# Nanobody edits against an HTH iclR-type protein

The target is an HTH iclR-type domain-containing protein from Microbacteriaceae.

Target sequence: MADLSCLELQLALNTVEGVELMRALDSGPLTLSDLGRHTGVDVLPLARITRTLMGYGVLVRRQNGEYARTDISAREAVAH

Starting nanobody, numbered sequentially along the chain: QVQLQESGGGLVQAGGSLRLSCAASGSISEIVQMGWYRQAPGKQRELVAAILLYGILLYANSVKGRFTISRDNAANTVYLQMNSLKPEDTAVYYCNVNILRSRRSLKNYWGQGTQVTVSS

The two are predicted to dock like this:
Amino acid sequence: MADLSCLELQLALNTVEGVELMRALDSGPLTLSDLGRHTGVDVLPLARITRTLMGYGVLVRRQNGEYARTDISAREAVAH
Amino acid sequence: QVQLQESGGGLVQAGGSLRLSCAASGSISEIVQMGWYRQAPGKQRELVAAILLYGILLYANSVKGRFTISRDNAANTVYLQMNSLKPEDTAVYYCNVNILRSRRSLKNYWGQGTQVTVSS
């Protein structure tokens, strides 16, 4: 069985909700409200997914409240 | 209608190397995960390695530092380079591909499996 970090990332990214969130960010940073509007994902699962992805360095929250993707290829070696 | 073609398994002595390949063909829309699972006799199938969206890599603890997963996006092909093989790595290895068919549908596809046998 994969360790806890593998499972958490799979639950966040290998789900319809996670895929749709990441695709919504293809055109640039979005607020949580905009992510909800673009994806149709309810606020609780959306907040959970964003928190997980921020914890692993996949997303960053900008000062204006928008979420942006980081350079994921640089993050693969730093999984905690 | 997605077909997975695995190759690269076989018999190898401990300490040796093998490279597995899996090519996906057919009605491919968007691949969101490509990876490898394995199943040894009498055991449950377990994750070995996967590539998630945007190149995020996952490895089982038992293979970290010895196995490397990679992919060729143009060819829809995933590879598993297996170095420093141990008898404990003996298993049938299965390619797994998850494809987004619509906003609400992920479809999970499995290869037929390829045997890897590591002799001591």
């Amino acid at each position: 069985m994969a360790d806890l970090s593998c499972l958490e990332l799979q639950l966040a990214l290998n789900t319809v909700e996670g895929v749709e969130l990441m695709r919504a960010l293809d055109s640039g940073p979005l607020t949580l409200s905009d992510l909800g509007r673009h994806t149709g994902v309810d606020v609780l699962p959306l907040a959970r997914i964003t928190r997980t992805l921020m914890g692993y360095g996949v997303l960053v929250r900008r000062q204006n409240g928008e979420y942006a993707r980081t350079d994921i290829s640089a993050r693969e070696a730093v999984a905690h | 209608q997605v077909q997975l073609q695995e190759s690269g398994g076989g018999l190898v002595q401990a300490g040796g190397s093998l490279r597995l390949s899996c090519a996906a063909s057919g009605s491919i829309s968007e691949i969101v995960q490509m990876g490898w699972y394995r199943q040894a006799p009498g055991k449950q199938r377990e994750l070995v390695a996967a590539i998630l969206l945007y190149g995020i890599l996952l490895y089982a603890n038992s293979v970290k530092g010895r196995f490397t997963i990679s992919r060729d996006n143009a060819a829809n092909t995933v590879y598993l380079q297996m170095n420093s093989l141990k008898p404990e790595d003996t298993a049938v290895y299965y390619c797994n591909v998850n494809i987004l068919r619509s906003r609400r549908s992920l479809k999970n596809y499995w290869g037929q499996g390829t045997q890897v046998t590591v002799s001591s």

Every structure and binding verdict here comes from computation, with no experimental measurement behind it.

## CDR2 and target Val19, Met22 and Ile72

The first mutant puts threonine in place of the binder's Leu53, which rests on target Val19, and alanine in place of Ile56, which rests on target Ile72. It comes out behind in the prediction, so the starting design remains the template, the best design so far. No reliable pose emerges. Shrinking both side chains probably removes useful nonpolar surface, though neither edit can be blamed alone.

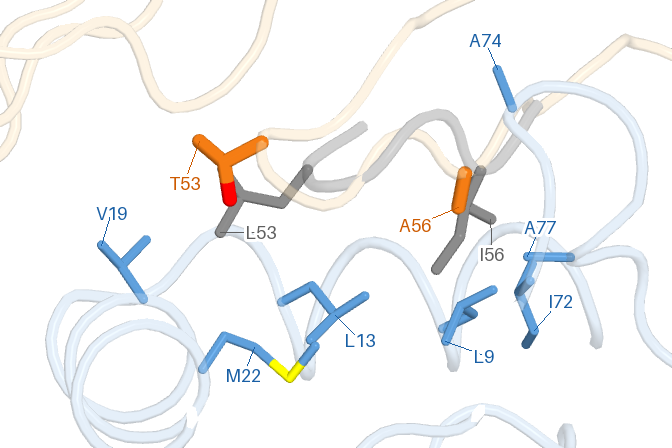
Thr53 and Ala56 near target Val19, Met22 and Ile72, with old side chains gray, new ones orange and target residues blue. Only one of the repeated predictions is pictured each time, with dashes for its possible hydrogen bonds; the text counts only contacts that most of the models share.

Next is serine in place of Tyr54, which packs against target Met22, Arg69 and Ile72 and hydrogen-bonds to Asp26 and Arg69. This is predicted to be harmful and is dropped. The pose is again uncertain. Serine keeps a hydroxyl but presumably lacks the ring's packing and reach.

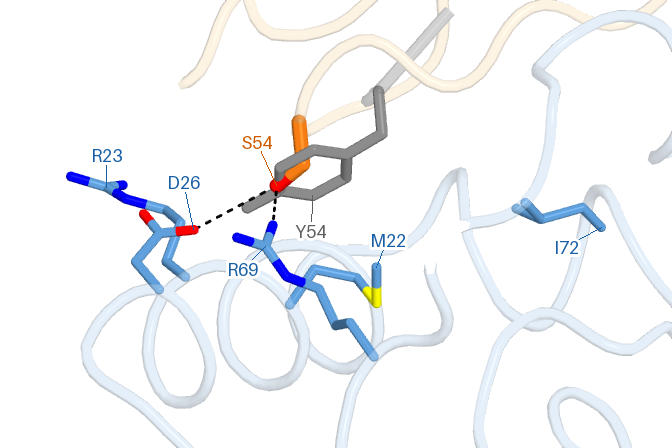
Serine in place of Tyr54, near target Met22, Asp26 and Arg69.

Another mutant combines aspartate in place of that same Tyr54 with phenylalanine in place of Leu53, the contact for target Val19. It is much less likely to bind, by the model, and the template stays. With no trustworthy pose, the cause is a guess: aspartate may repel target Asp26, or phenylalanine may crowd its neighbors.

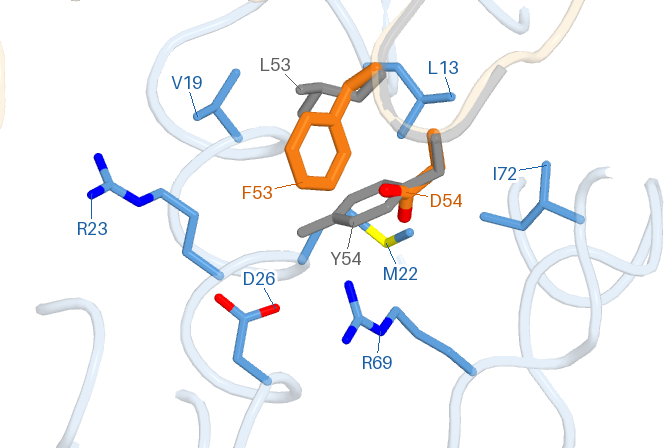
Phe53 and Asp54 overlaid on the template's pose, near target Val19, Met22 and Asp26.

## Position 57 and CDR3

Now isoleucine goes in place of both Leu57, which grazes target Glu76, and Leu106, which lies against target Thr15 and Val16. The pair comes out far ahead in the prediction and becomes the template. Ile106 adds target Asn14 to its contacts, while Ile57 brushes target Ala74 and Arg75. Branching closer to the backbone may improve the fit or favor an extended chain, but the two contributions cannot be separated.

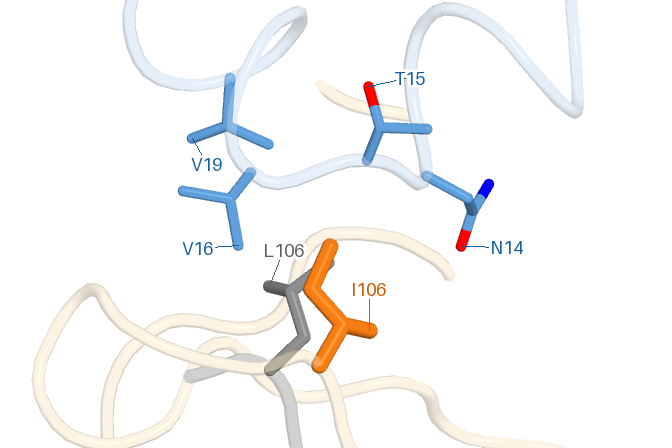
Isoleucine in place of Leu106, near target Asn14, Thr15 and Val16.

The next mutant has isoleucine in place of Tyr54, still engaged with target Met22, Asp26 and Arg69, and aspartate in place of the lightly touching Ile57. Together they are predicted to be very harmful, and neither is kept. Ile54 packs against target Leu13, Met22, Val58 and Ile72 but makes no hydrogen bonds, and Asp57 finds no lasting partner. Nonpolar packing alone may not replace what tyrosine does.

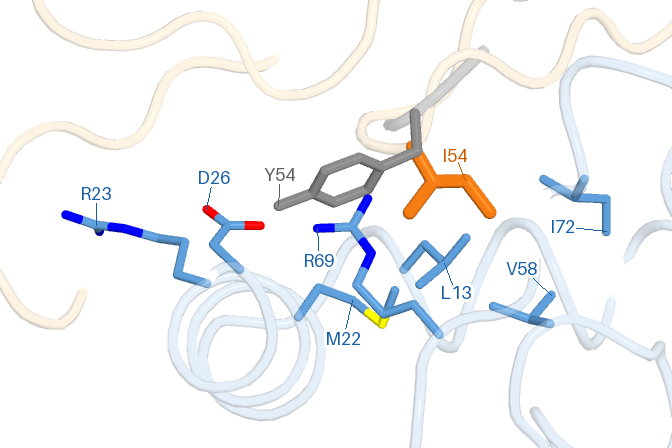
Isoleucine in place of Tyr54, among target Leu13, Met22, Asp26, Val58, Arg69 and Ile72.

Methionine in place of Ile57, beside target Ala74 and Arg75, comes with aspartate in place of Arg103, which skims target Val16 and Glu20. The prediction is essentially unchanged, as is the template. Met57 touches the target's Ala74 to Ala77 stretch only lightly, and Asp103 holds no contact. The binder's Arg104 forms a salt bridge with target Glu20, which may compensate.

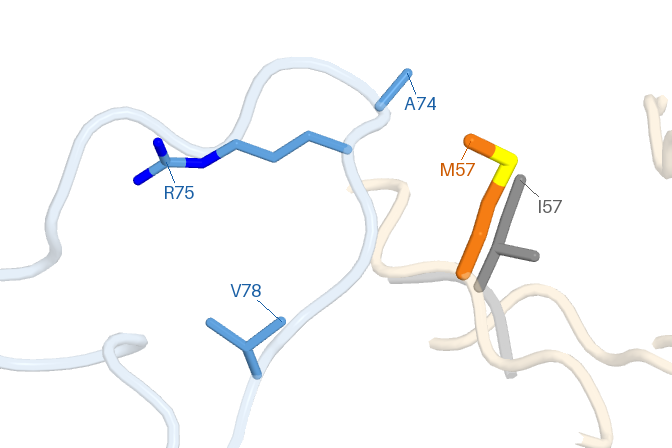
Methionine in place of Ile57, near target Ala74, Arg75 and Val78.

## Around target Gln10 and Asn14

The binder's Gln33 both packs against and hydrogen-bonds to target Gln10 and Asn14. Leucine in place of Gln33 is predicted to be harmless, but with no gain it is not adopted. Leucine keeps the packing and loses the hydrogen bonds. New contacts elsewhere, including binder Ile56 against target Leu13, may offset the loss.

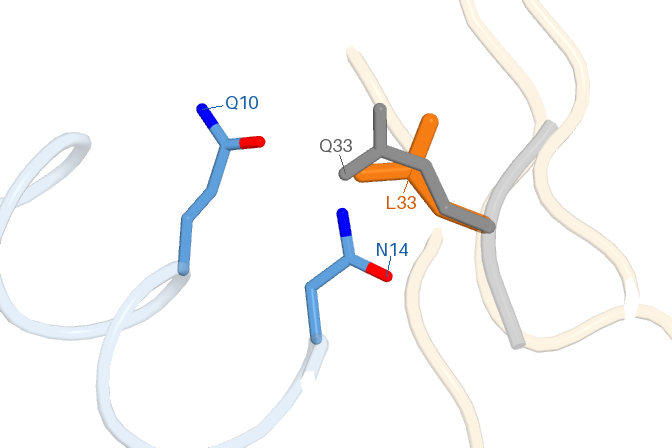
Leucine in place of Gln33, beside target Gln10 and Asn14.

Proline then goes in place of Leu58, which covers target Cys6 and Gln10, with histidine in place of Arg103, at the fringe of target Val16 and Glu20. This mutant falls far behind in the prediction and is discarded. Pro58 retains only the Cys6 contact, and His103 has no stable one. Proline is the likelier culprit, since it restricts the backbone and removing Arg103 was tolerated earlier.

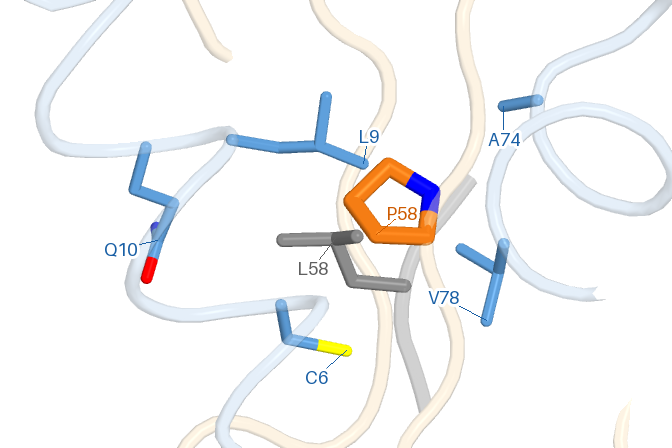
Proline in place of Leu58, near target Cys6, Leu9 and Gln10.

Aspartate goes in place of both Gly55, which just reaches target Ala74 and Arg75, and Asn98, which hydrogen-bonds to target Asn14. By the model, the result is less likely to bind, so the template holds. Asp55 only brushes target Ser73, and Asp98 loses the hydrogen bond. That loss could matter, as could giving up glycine's backbone freedom.

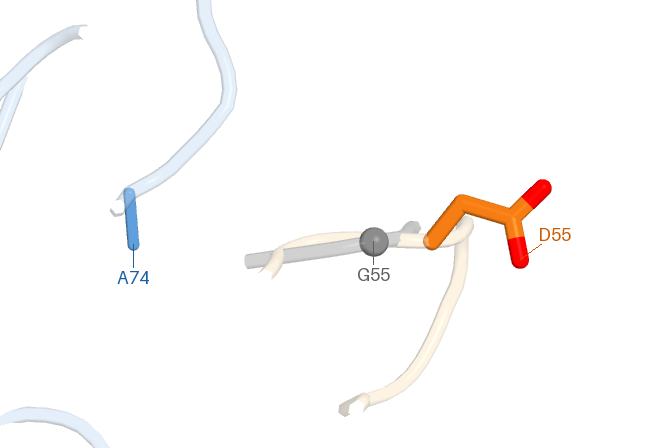
Aspartate in place of Gly55, near target Ala74.

## CDR2 and target Leu13, Met22 and Asp26

Histidine in place of Tyr54 changes the ring that meets target Met22, Asp26 and Arg69. The edit is predicted to be strongly harmful and is left out. His54 keeps the packing and the hydrogen bond to Arg69, but loses the bond to Asp26. Tyrosine's reach to that aspartate therefore looks important, consistent with the other replacements here.

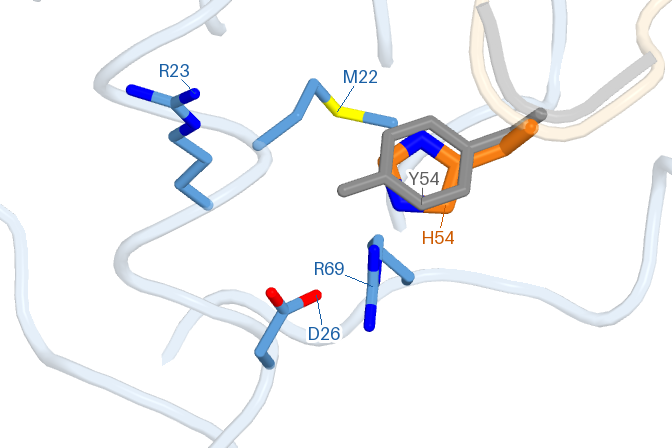
Histidine in place of Tyr54, near target Met22, Asp26 and Arg69.

Next come aspartate in place of Leu52, which sits on target Leu13, and arginine in place of Leu58, over target Cys6 and Gln10. The mutant is far less likely to bind, by the model, and is set aside. It has no dependable pose, plausibly because burying charges against this largely nonpolar patch is costly.

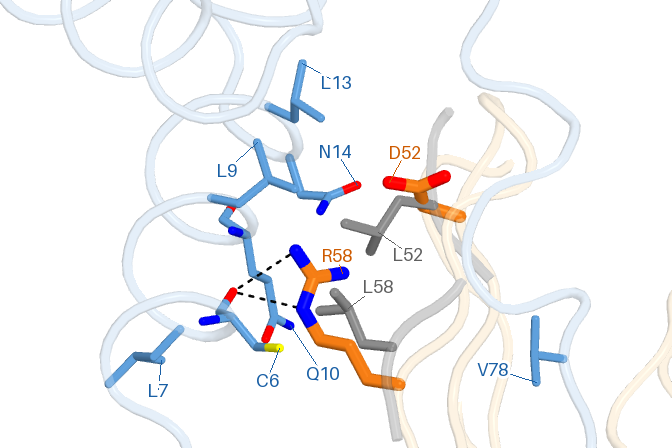
Asp52 and Arg58 near target Cys6, Leu9, Gln10 and Leu13.

Isoleucine in place of Leu53 reshapes the side chain facing target Val19. It comes out ahead in the prediction and joins the template. Ile53 keeps Val19 and also reaches target Leu13 and Met22. This single edit suggests that shape matters: isoleucine seems to fill the patch better than leucine, whereas threonine and phenylalanine appeared only in losing pairs.

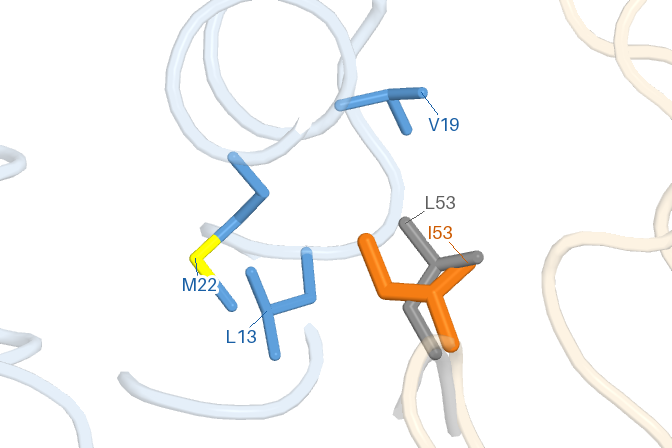
Isoleucine in place of Leu53, among target Leu13, Val19 and Met22.

Arginine in place of Leu52, against target Leu13, is paired with aspartate in place of Ile56, now against target Val58. The combination is predicted to be severely harmful, leaving the template as it is. No convincing pose is found. Both edits put charge where hydrocarbon met hydrocarbon, and either could be responsible.

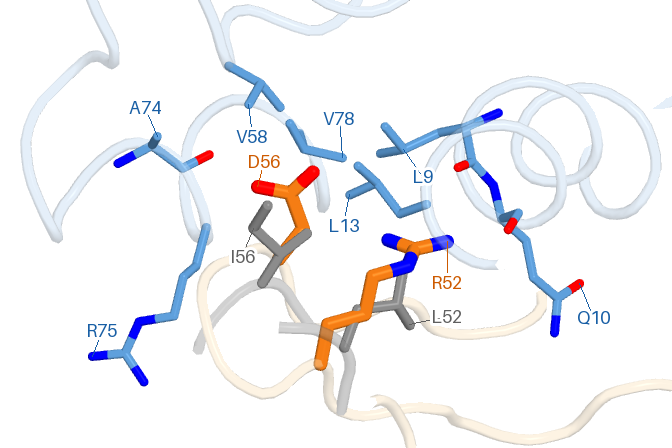
Arg52 and Asp56 overlaid on the template's pose, near target Leu13 and Val58.

## CDR1 and the edges of the interface

Aspartate goes in place of Glu30, which in this template only grazes target Val19, and valine in place of Leu58, on target Cys6 and Gln10. This mutant is more likely to bind, by the model, and both edits are carried forward. Asp30 forms a salt bridge with target Arg23, as Glu30 did in the starting design. Val58 packs against target Leu9, while binder Leu47 and Leu52 settle onto target Gln10. The recovered charge pair, closer packing or both may account for the gain.

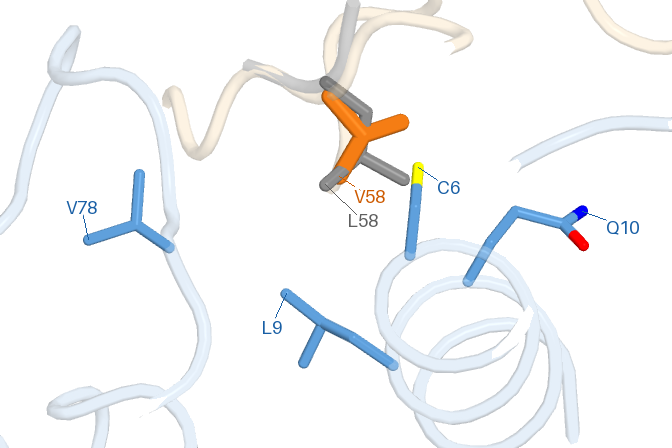
Valine in place of Leu58, near target Cys6, Leu9 and Gln10.

The binder's Arg103 now forms a salt bridge with target Glu20. Glutamate in place of Arg103 is predicted to be harmless, though no better, and is not kept. Glu103 makes no persistent contact, but binder Arg104 takes over the bridge and packs against target Val16, probably cushioning the charge reversal.

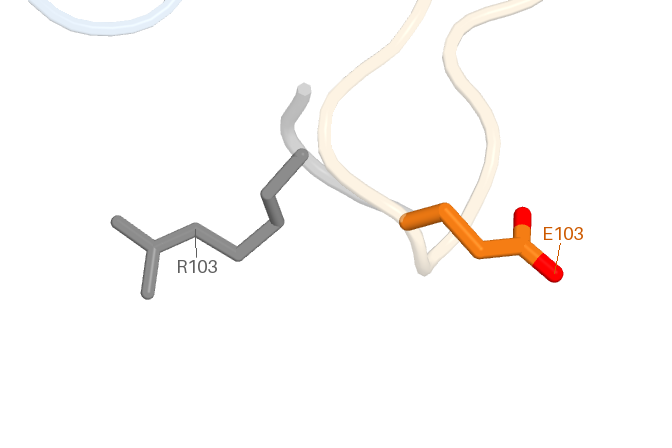
Glutamate in place of Arg103, with the old binder overlaid on the new pose and no target residue close enough to draw.

Leucine in place of Gln33 is tried on this template too, where the glutamine still hydrogen-bonds to target Gln10 and Asn14. This time it comes out behind in the prediction, so glutamine stays. Leu33 packs only against Asn14, and binder Leu52 also loses target Gln10. Leucine kept its Gln10 contact on the earlier template, which may explain why it was tolerated there.

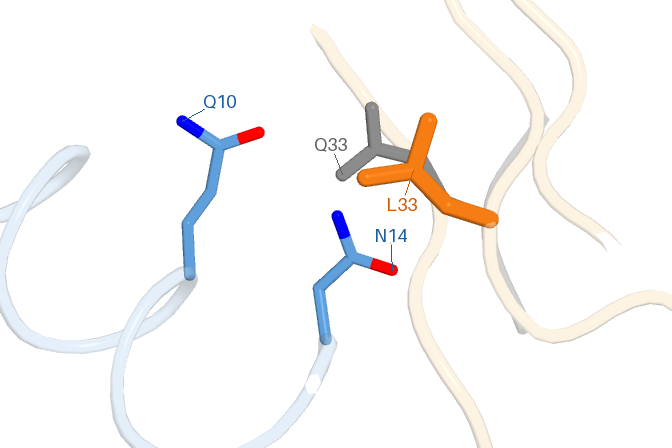
Leucine in place of Gln33 on the updated template, near target Gln10 and Asn14.

## What this target wants

The best design carries Asp30, Ile53, Ile57, Val58 and Ile106. It has a confidently modelled interface and comes out far ahead of the start in the prediction.

Final sequence: QVQLQESGGGLVQAGGSLRLSCAASGSISDIVQMGWYRQAPGKQRELVAAILIYGIIVYANSVKGRFTISRDNAANTVYLQMNSLKPEDTAVYYCNVNILRSRRSIKNYWGQGTQVTVSS

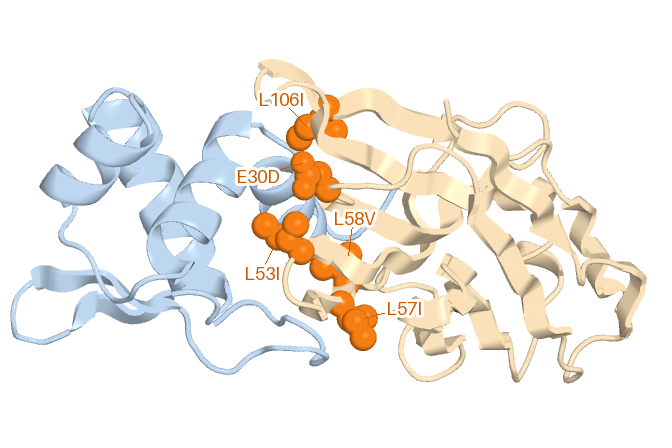
The final complex, with the target pale blue, the binder pale orange and side chains that differ from the start as orange spheres.

The predictions favor a nonpolar CDR2 core: binder Leu52 on target Leu13, Ile53 on target Leu13, Val19 and Met22, Ile56 on target Val58 and Ile72, and the binder's own Val58 on target Leu9. Binder position 54 prefers tyrosine, whose ring packs against target Met22 and Arg69 while its hydroxyl reaches Asp26. In the final model, binder Gly55 and Ile57 also make backbone hydrogen bonds with the target's Ala74 to Ala77 stretch.

Around that core, the predictions favor amides at binder positions 33 and 98 to hydrogen-bond with target Asn14, and isoleucine at 106 against target Asn14, Thr15 and Val16. An acid at binder position 30 suits target Arg23, and either Arg103 or Arg104 can serve target Glu20.

They disfavor replacing the binder's Tyr54 and, judging from paired edits, putting charges at 52, 56 or 58, proline at 58, or smaller side chains at 53 and 56.